# Designing a nanobody against an Actinoplanes tyrosine phosphatase

The target is a protein-tyrosine-phosphatase from Actinoplanes rishiriensis, possibly a single domain of it. The binder is a 115-residue nanobody.

Target sequence: MNDHRPFSILHVCVGNICRSVLAERLTRLEVQKRLGRQAHLVQVSSAGTRARPNAPMHPHTAAALRALGATTDQSAARRLTPALITAADVILTATVTERDDVLSMMPAALNRTFTLREFARLSVHLPPPESSPLFQPRAVVSTVLGLRWRLAAGAYDGDDIADPRRTRAALQVCAGVIADAVRCSMSALFTAGDALRLEDQPRA

Starting nanobody: EVQLVESGGGLVQAGESLRLSCAASGSISIIYAMGWYRQPPGKQREGVAAIFIGGKLWYAESVKGRFAISKANAKNTVYLQMNSLRPEDTAVYYCKVLQKSTEYWGQGTQVTVSS

Structure prediction before any mutation:
């Protein structure tokens, strides 16, 4: 019933110093590119299932983000909590293991929890955008949920983003994989354009 | 290990109804979703209906308004009420249960709808 709240995206990995931080910052960058002045209507955050609170992002994570034009300041790891799960409209995890960890904390979140690459993969099958000027990301999440059941038979673990070795090269490769999945997922959730209106905009 | 047993399939005429059931047993913990797939003759398996933890329902467009999924939580059993059956609904119907990240499948039950 919150008609005025921003759309909230939560990225989850284990430590909240590499994969989910990459996803968070690359998602903010992509949202800014797509939404411009409306980017404030989307909130992007991250957490780790086993995070050490306040740990900074890994230096090679920061280097990979800089190379891709994303921000690296004010990083502080945080532990995943039920409150963070409740607040998110969509939860995107690095692997099925972290997806299971989210669901162990809150089984009802199944309907809005995906691995990042799973979400990107399913998004390819979304119908073309309607001619309506309104595109609502919460409705997109519901449609992707239906695609998960309609299309998938059997387990699919090819979507995992493995915890990278802490080398510069491994983080660069991981950042590329994450950037591609973020671009695809954000394209599905948001349309570019002058006619876009996010649901639950505040009234002046 | 979870075992699934489907029942309720059979041969019916177009316009008639059938009710499928699927009982889950074995090492039951938190069931995230239960539902039905079908495989028509010579075609790939396709999703039909699902009930997710928390009660959200999903239906394939081809069955909306004719099929209804429901669940008896005390029995870990999911039902598919199939009304106004058509020849194109002819398929082997499979139950699927998602328990955490693991998918479990039933053996399938044949539904045949004659004109």
């Amino acid at each position: 019933m919150n008609d005025h709240r921003p759309f909230s995206i939560l990225h989850v990995c284990v430590g909240n110093i590499c994969r989910s931080v990459l996803a968070e910052r690359l998602t903010r960058l992509e949202v800014q590119k797509r939404l411009g002045r409306q980017a404030h209507l989307v909130q992007v955050s991250s957490a780790g299932t086993r995070a050490r609170p306040n740990a900074p992002m890994h230096p090679h994570t920061a280097a990979a983000l800089r190379a891709l034009g994303a921000t690296t300041d004010q990083s502080a790891a945080r532990r995943l909590t039920p409150a963070l799960i409740t607040a998110a409209d969509v939860i995107l995890t690095a692997t099925v293991t972290e997806r299971d960890d989210v669901l162990s904390m809150m089984p009802a979140a199944l309907n809005r929890t995906f691995t990042l690459r799973e979400f990107a993969r399913l998004s390819v099958h979304l119908p073309p955008p309607e001619s309506s000027p309104l595109f609502q990301p919460r409705a997109v999440v519901s449609t992707v949920l239906g695609l998960r059941w309609r299309l998938a038979a059997g387990a699919y673990d090819g979507d995992d983003i493995a915890d990278p070795r802490r080398t510069r090269a491994a983080l660069q490769v991981c950042a590329g994989v994450i950037a591609d999945a973020v671009r695809c997922s954000m394209s599905a959730l948001f349309t570019a354009g002058d006619a876009l209106r996010l649901e639950d905009q505040p009234r002046a | 290990e979870v075992q699934l047993v489907e029942s309720g399939g059979g041969l019916v005429q177009a316009g008639e109804s059938l009710r499928l059931s699927c009982a889950a047993s074995g090492s039951i913990s938190i069931i995230y979703a239960m539902g039905w797939y079908r495989q028509p003759p010579g075609k790939q398996r396709e999703g039909v209906a699902a009930i997710f933890i928390g009660g959200k329902l999903w239906y394939a467009e081809s069955v909306k308004g004719r099929f209804a999924i429901s669940k008896a939580n005390a029995k870990n059993t999911v039902y598919l009420q199939m009304n106004s059956l058509r020849p194109e609904d002819t398929a082997v119907y499979y139950c699927k249960v998602l328990q955490k990240s693991t998918e479990y499948w039933g053996q399938g039950t044949q539904v045949t709808v004659s004109s």

The site spans two largely helical stretches of the target, V96 to N111 and L145 to G154, which the nanobody meets with all three CDRs and part of its framework. Numbering runs sequentially along each chain and follows no antibody scheme. Every structure and binding effect here is computed, and none is measured. Each variant is built on the working design, the best so far, and compared with it.

1. A50→K and F52→L change CDR2, where both original residues rest against target W149 and F52 also touches target L145. The pair is predicted to destabilize the complex, and no reliable binding pose emerges. A long, charged lysine may fit poorly where alanine meets the tryptophan, but the two effects cannot be separated.

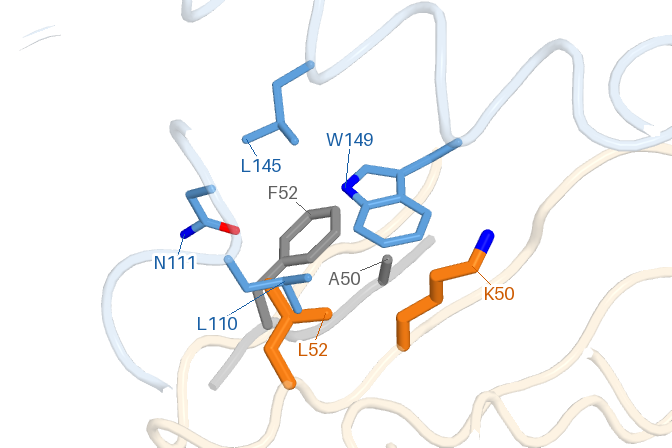
A50→K and F52→L near target L110, N111, L145 and W149, with old side chains gray, new ones orange and target residues blue. Dashes in these pictures mark polar contacts in a single prediction; the text goes by what most predictions agree on, which may be fewer bonds.

2. K56→L and W58→S also alter CDR2. K56 hydrogen-bonds to target S142 and touches L145, while W58 lies against target G146, W149 and R150. This variant comes out behind in the prediction. Its position on the target is uncertain, and the loss of either a polar tip or a broad ring could be responsible.

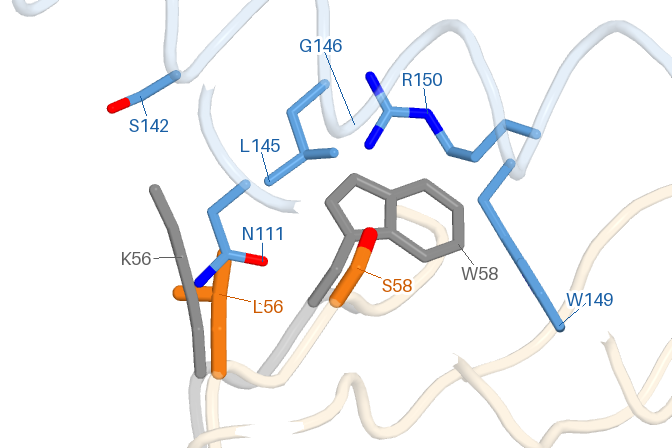
K56→L and W58→S near target S142, L145, G146, W149 and R150.

3. G35→A adds a methyl group to a CDR1 residue that only grazes target W149. The predicted effect is positive, and A35 enters the working design. The alanine makes no consistent target contact. Elsewhere, binder F52 trades target L145 for N111, binder S101 gains a hydrogen bond to target R99, and binder I30 and A49 lose contacts. The benefit may be indirect, perhaps from a firmer backbone.

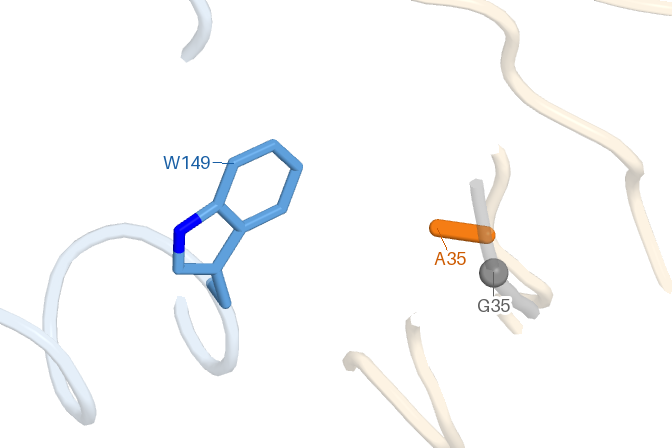
G35→A beside target W149.

4. S101→L replaces a CDR3 serine that hydrogen-bonds to target R99 and D100. The swap is predicted to diminish binding. Leucine merely leans on D100, although binder F52 regains target L145. These charged target residues probably prefer a small hydroxyl-bearing partner to a hydrocarbon.

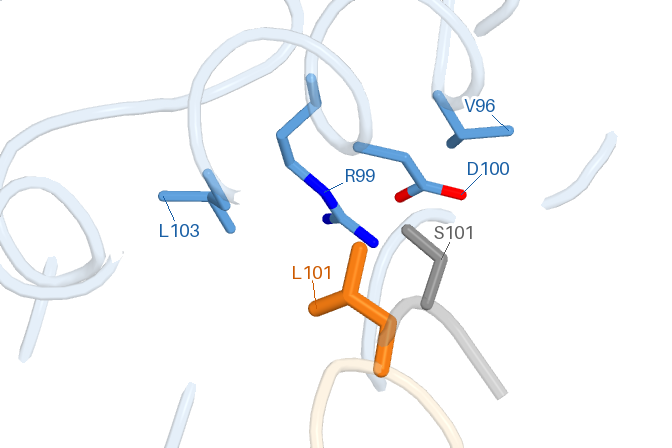
S101→L near target V96, R99, D100 and L103.

5. I53→G removes the CDR2 side chain that sits against target P107. It is predicted to be damaging, and the nanobody has no dependable placement. Glycine offers the proline ring little nonpolar surface and may also loosen the loop.

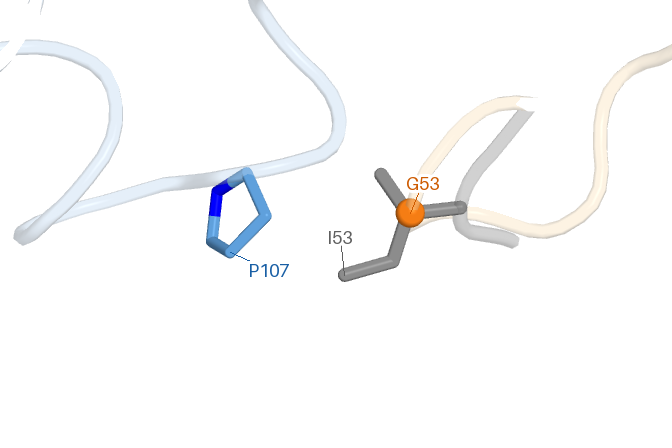
I53→G beside target P107.

6. E103→R reverses a charge in CDR3, at a residue that just brushes target G154 and A155. The variant falls far behind in the prediction, with no trustworthy pose. Such light contacts do not explain this, though added positive charge may be unwelcome at a site containing several arginines.

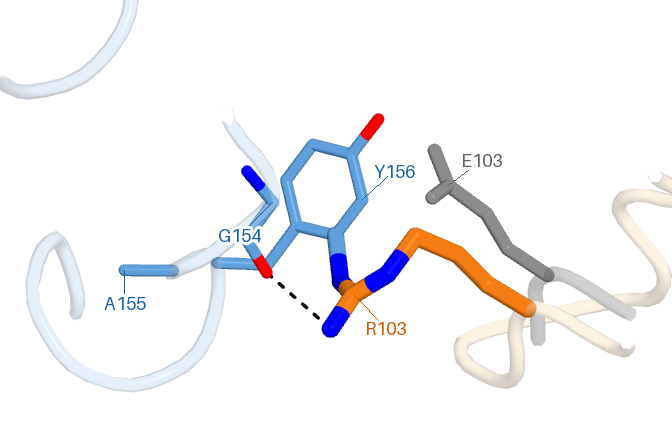
E103→R near target G154, A155 and Y156.

7. S29→G and Y32→H both lie in CDR1. S29 has no regular target contact, and Y32 touches target L103 and L110. Together they are predicted to boost binding, and both are kept. G29 likewise makes no lasting contact, while H32 meets target L103 and P107. In CDR3, L98 now reaches target L110, and K100 rests on target D100 and hydrogen-bonds to S104. The smaller ring may let CDR3 settle closer, but neither swap can be credited alone.

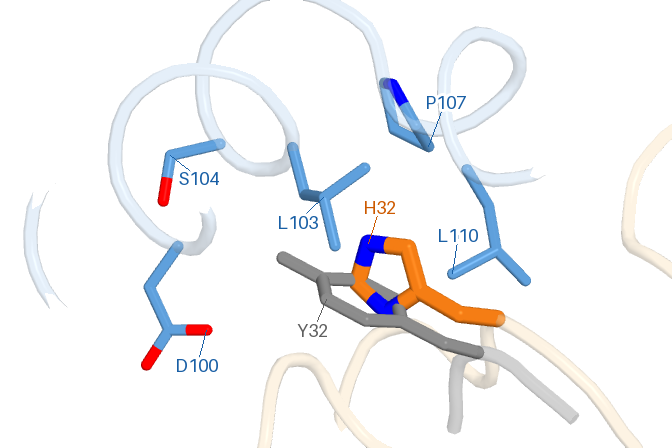
Y32→H near target D100, L103, S104, P107 and L110.

8. L98→T shortens the CDR3 residue now nestled against target L110 and W149. The predicted effect is strongly negative, and the binding arrangement becomes uncertain. Threonine, polar and branched near the backbone, probably cannot fill this hydrophobic space as leucine does.

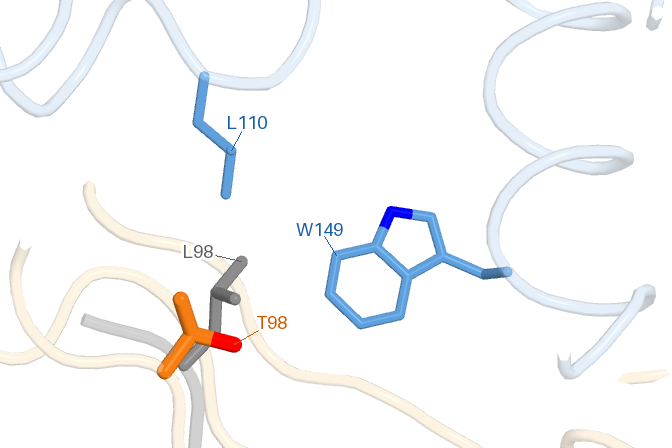
L98→T near target L110 and W149, with the variant laid onto the earlier design's pose.

9. E103→S removes the charge from the binder glutamate, which skims target A153, G154 and A155. The complex is predicted to be less stable. Serine makes no persistent target contact. A long-range benefit from negative charge would fit both this result and the larger predicted penalty for arginine, though no salt bridge supports the idea.

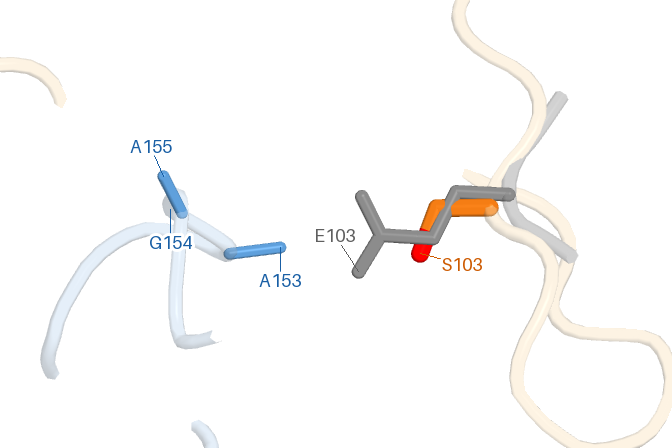
E103→S near target A153, G154 and A155.

10. W58→V changes, on its own, the binder tryptophan covering target G146, W149 and R150. It is predicted to be severely damaging, and no convincing pose is found. Valine is hydrophobic too, so the position probably needs the breadth of a flat ring, which the earlier serine also lacked.

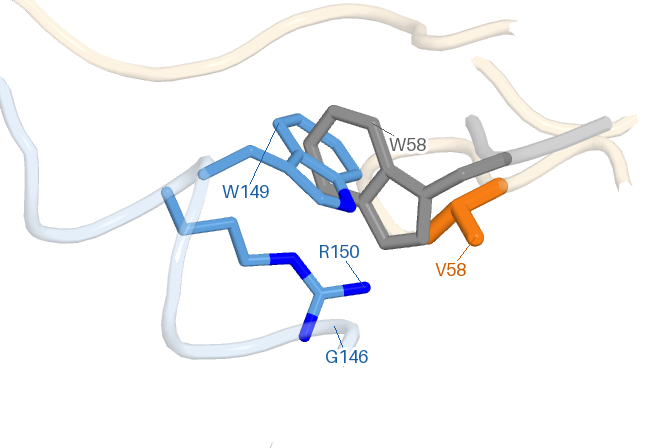
W58→V near target G146, W149 and R150.

11. L98→Y puts an aromatic ring where the binder's leucine touches target L110 and W149. Predicted binding drops sharply, and the nanobody cannot be placed with confidence. With both a smaller and a larger residue faring poorly, the space seems to demand a particular shape.

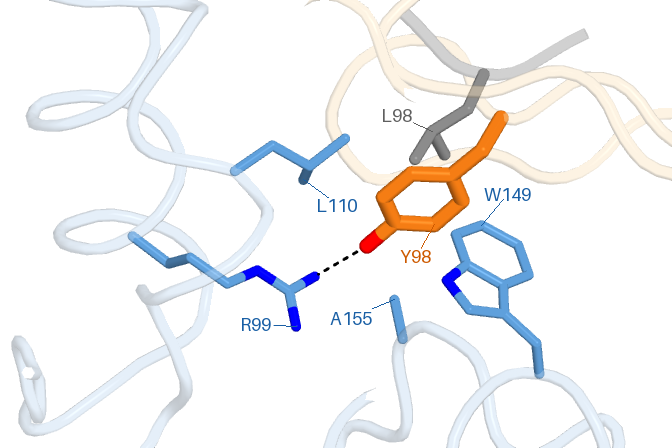
L98→Y near target R99, L110, W149 and A155.

12. F52→Q trades a ring for an amide at a CDR2 position touching target N111, L145 and W149. The swap is predicted to be advantageous and joins the working design. Glutamine lies against target L110 and W149, while binder A35, K96 and L98 no longer touch W149. A flexible polar side chain may sit more easily here, but the contacts give no clear explanation.

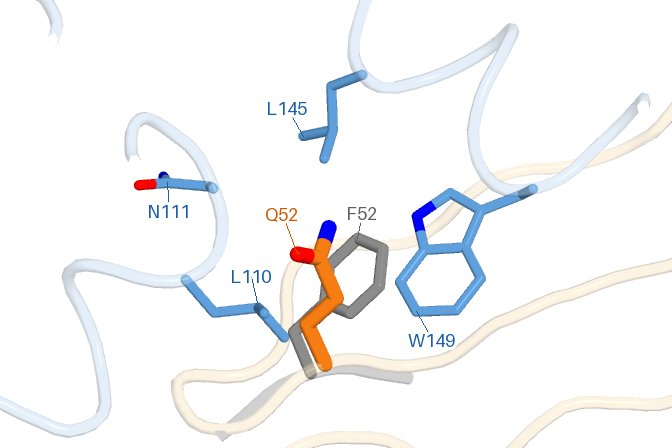
F52→Q near target L110, N111, L145 and W149.

13. S101→K lengthens and charges the binder serine that hydrogen-bonds to target R99 and D100. This is predicted to destabilize the complex greatly, leaving no well-defined pose. Lysine could in principle pair with D100, but it may crowd the spot or repel R99. Like leucine, it lacks serine's short-reach hydroxyl.

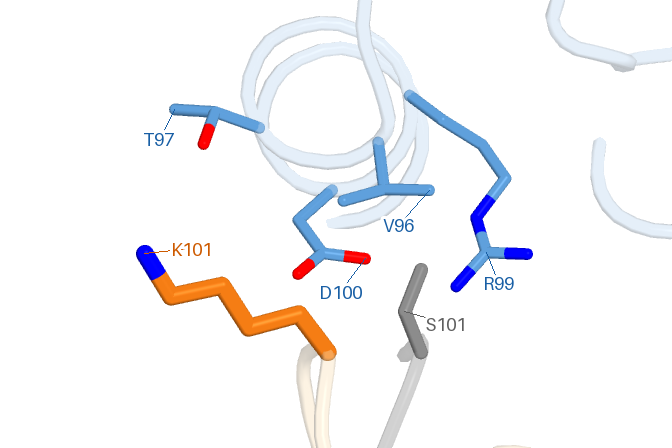
S101→K near target V96, T97, R99 and D100.

14. A33→Y and A50→P replace two binder alanines that both touch target W149. The variant comes out far behind in the prediction, and its placement is unreliable. Tyrosine may crowd the tryptophan, and proline may distort the binder's strand. Either could account for the result.

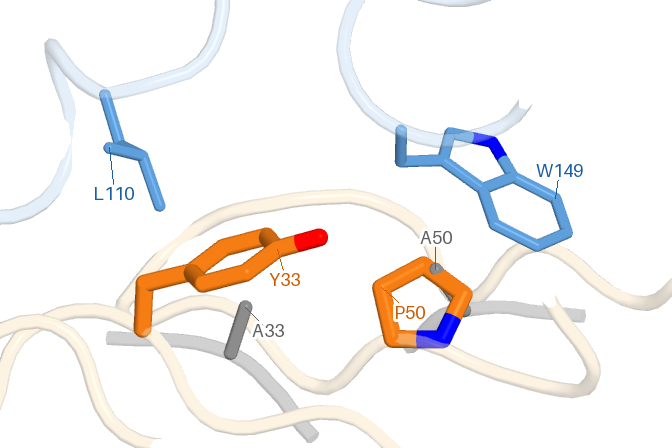
A33→Y and A50→P near target L110 and W149.

15. L98→F enlarges the binder leucine, which at this stage touches target L110. The swap is predicted to diminish binding substantially. Phenylalanine still meets L110, and binder Y37 and Q52 gain contacts with target W149 and N111, respectively, but binder S101 loses its hydrogen bond to target R99. The ring may nudge CDR3 aside, which suggests that tyrosine's problem went beyond its hydroxyl.

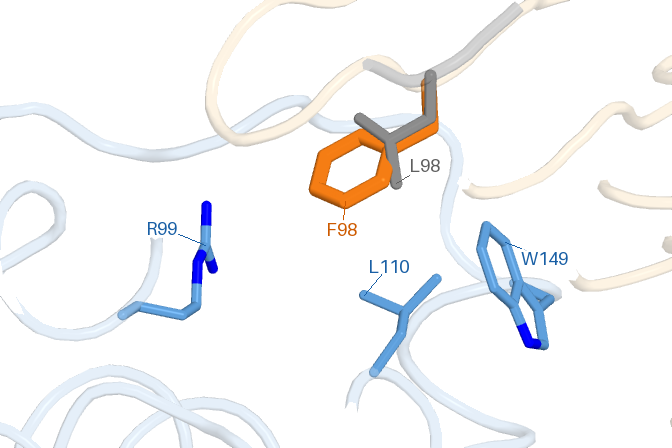
L98→F near target R99, L110 and W149.

The best design overall is variant 12, carrying S29→G, Y32→H, G35→A and F52→Q. It comes out far ahead of the starting nanobody in the prediction, with a moderately confident modelled interface.

Final nanobody: EVQLVESGGGLVQAGESLRLSCAASGSIGIIHAMAWYRQPPGKQREGVAAIQIGGKLWYAESVKGRFAISKANAKNTVYLQMNSLRPEDTAVYYCKVLQKSTEYWGQGTQVTVSS

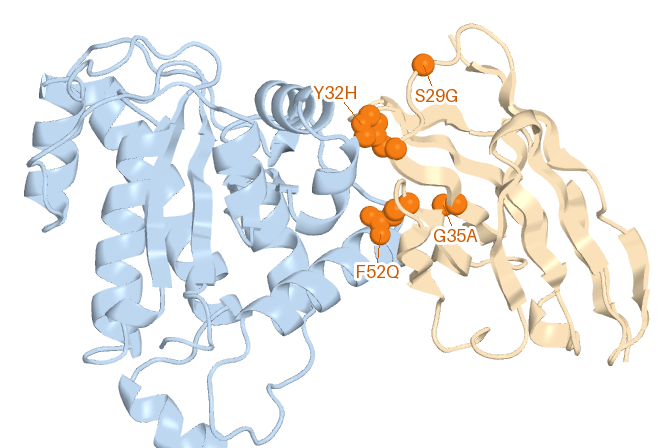
The whole final complex, with the target pale blue, the binder pale orange and side chains that differ from the start as orange spheres.

The predictions favor a binder that surrounds target W149, with a broad tryptophan at 58, glutamine over phenylalanine at 52, and alanines at 33 and 50, although those alanines were only changed in paired swaps. Framework Y37 and G47, never varied, add hydrogen bonds to the backbone of target W149 and R150. Alanine is preferred to glycine at binder position 35.

On the other stretch of the site, the predictions favor binder I53 against target P107, L98 against target L110, and H32, introduced together with G29, against target L103 and P107. The charged patch at target R99 and D100 suits a small hydrogen-bonding serine at binder position 101, with binder K100 reaching target S104.

The changes to avoid, by these predictions, are shrinking binder residues 53 or 58, placing threonine or an aromatic ring at 98, putting long side chains at 101, and removing or reversing the charge of binder E103, however slight its contacts appear.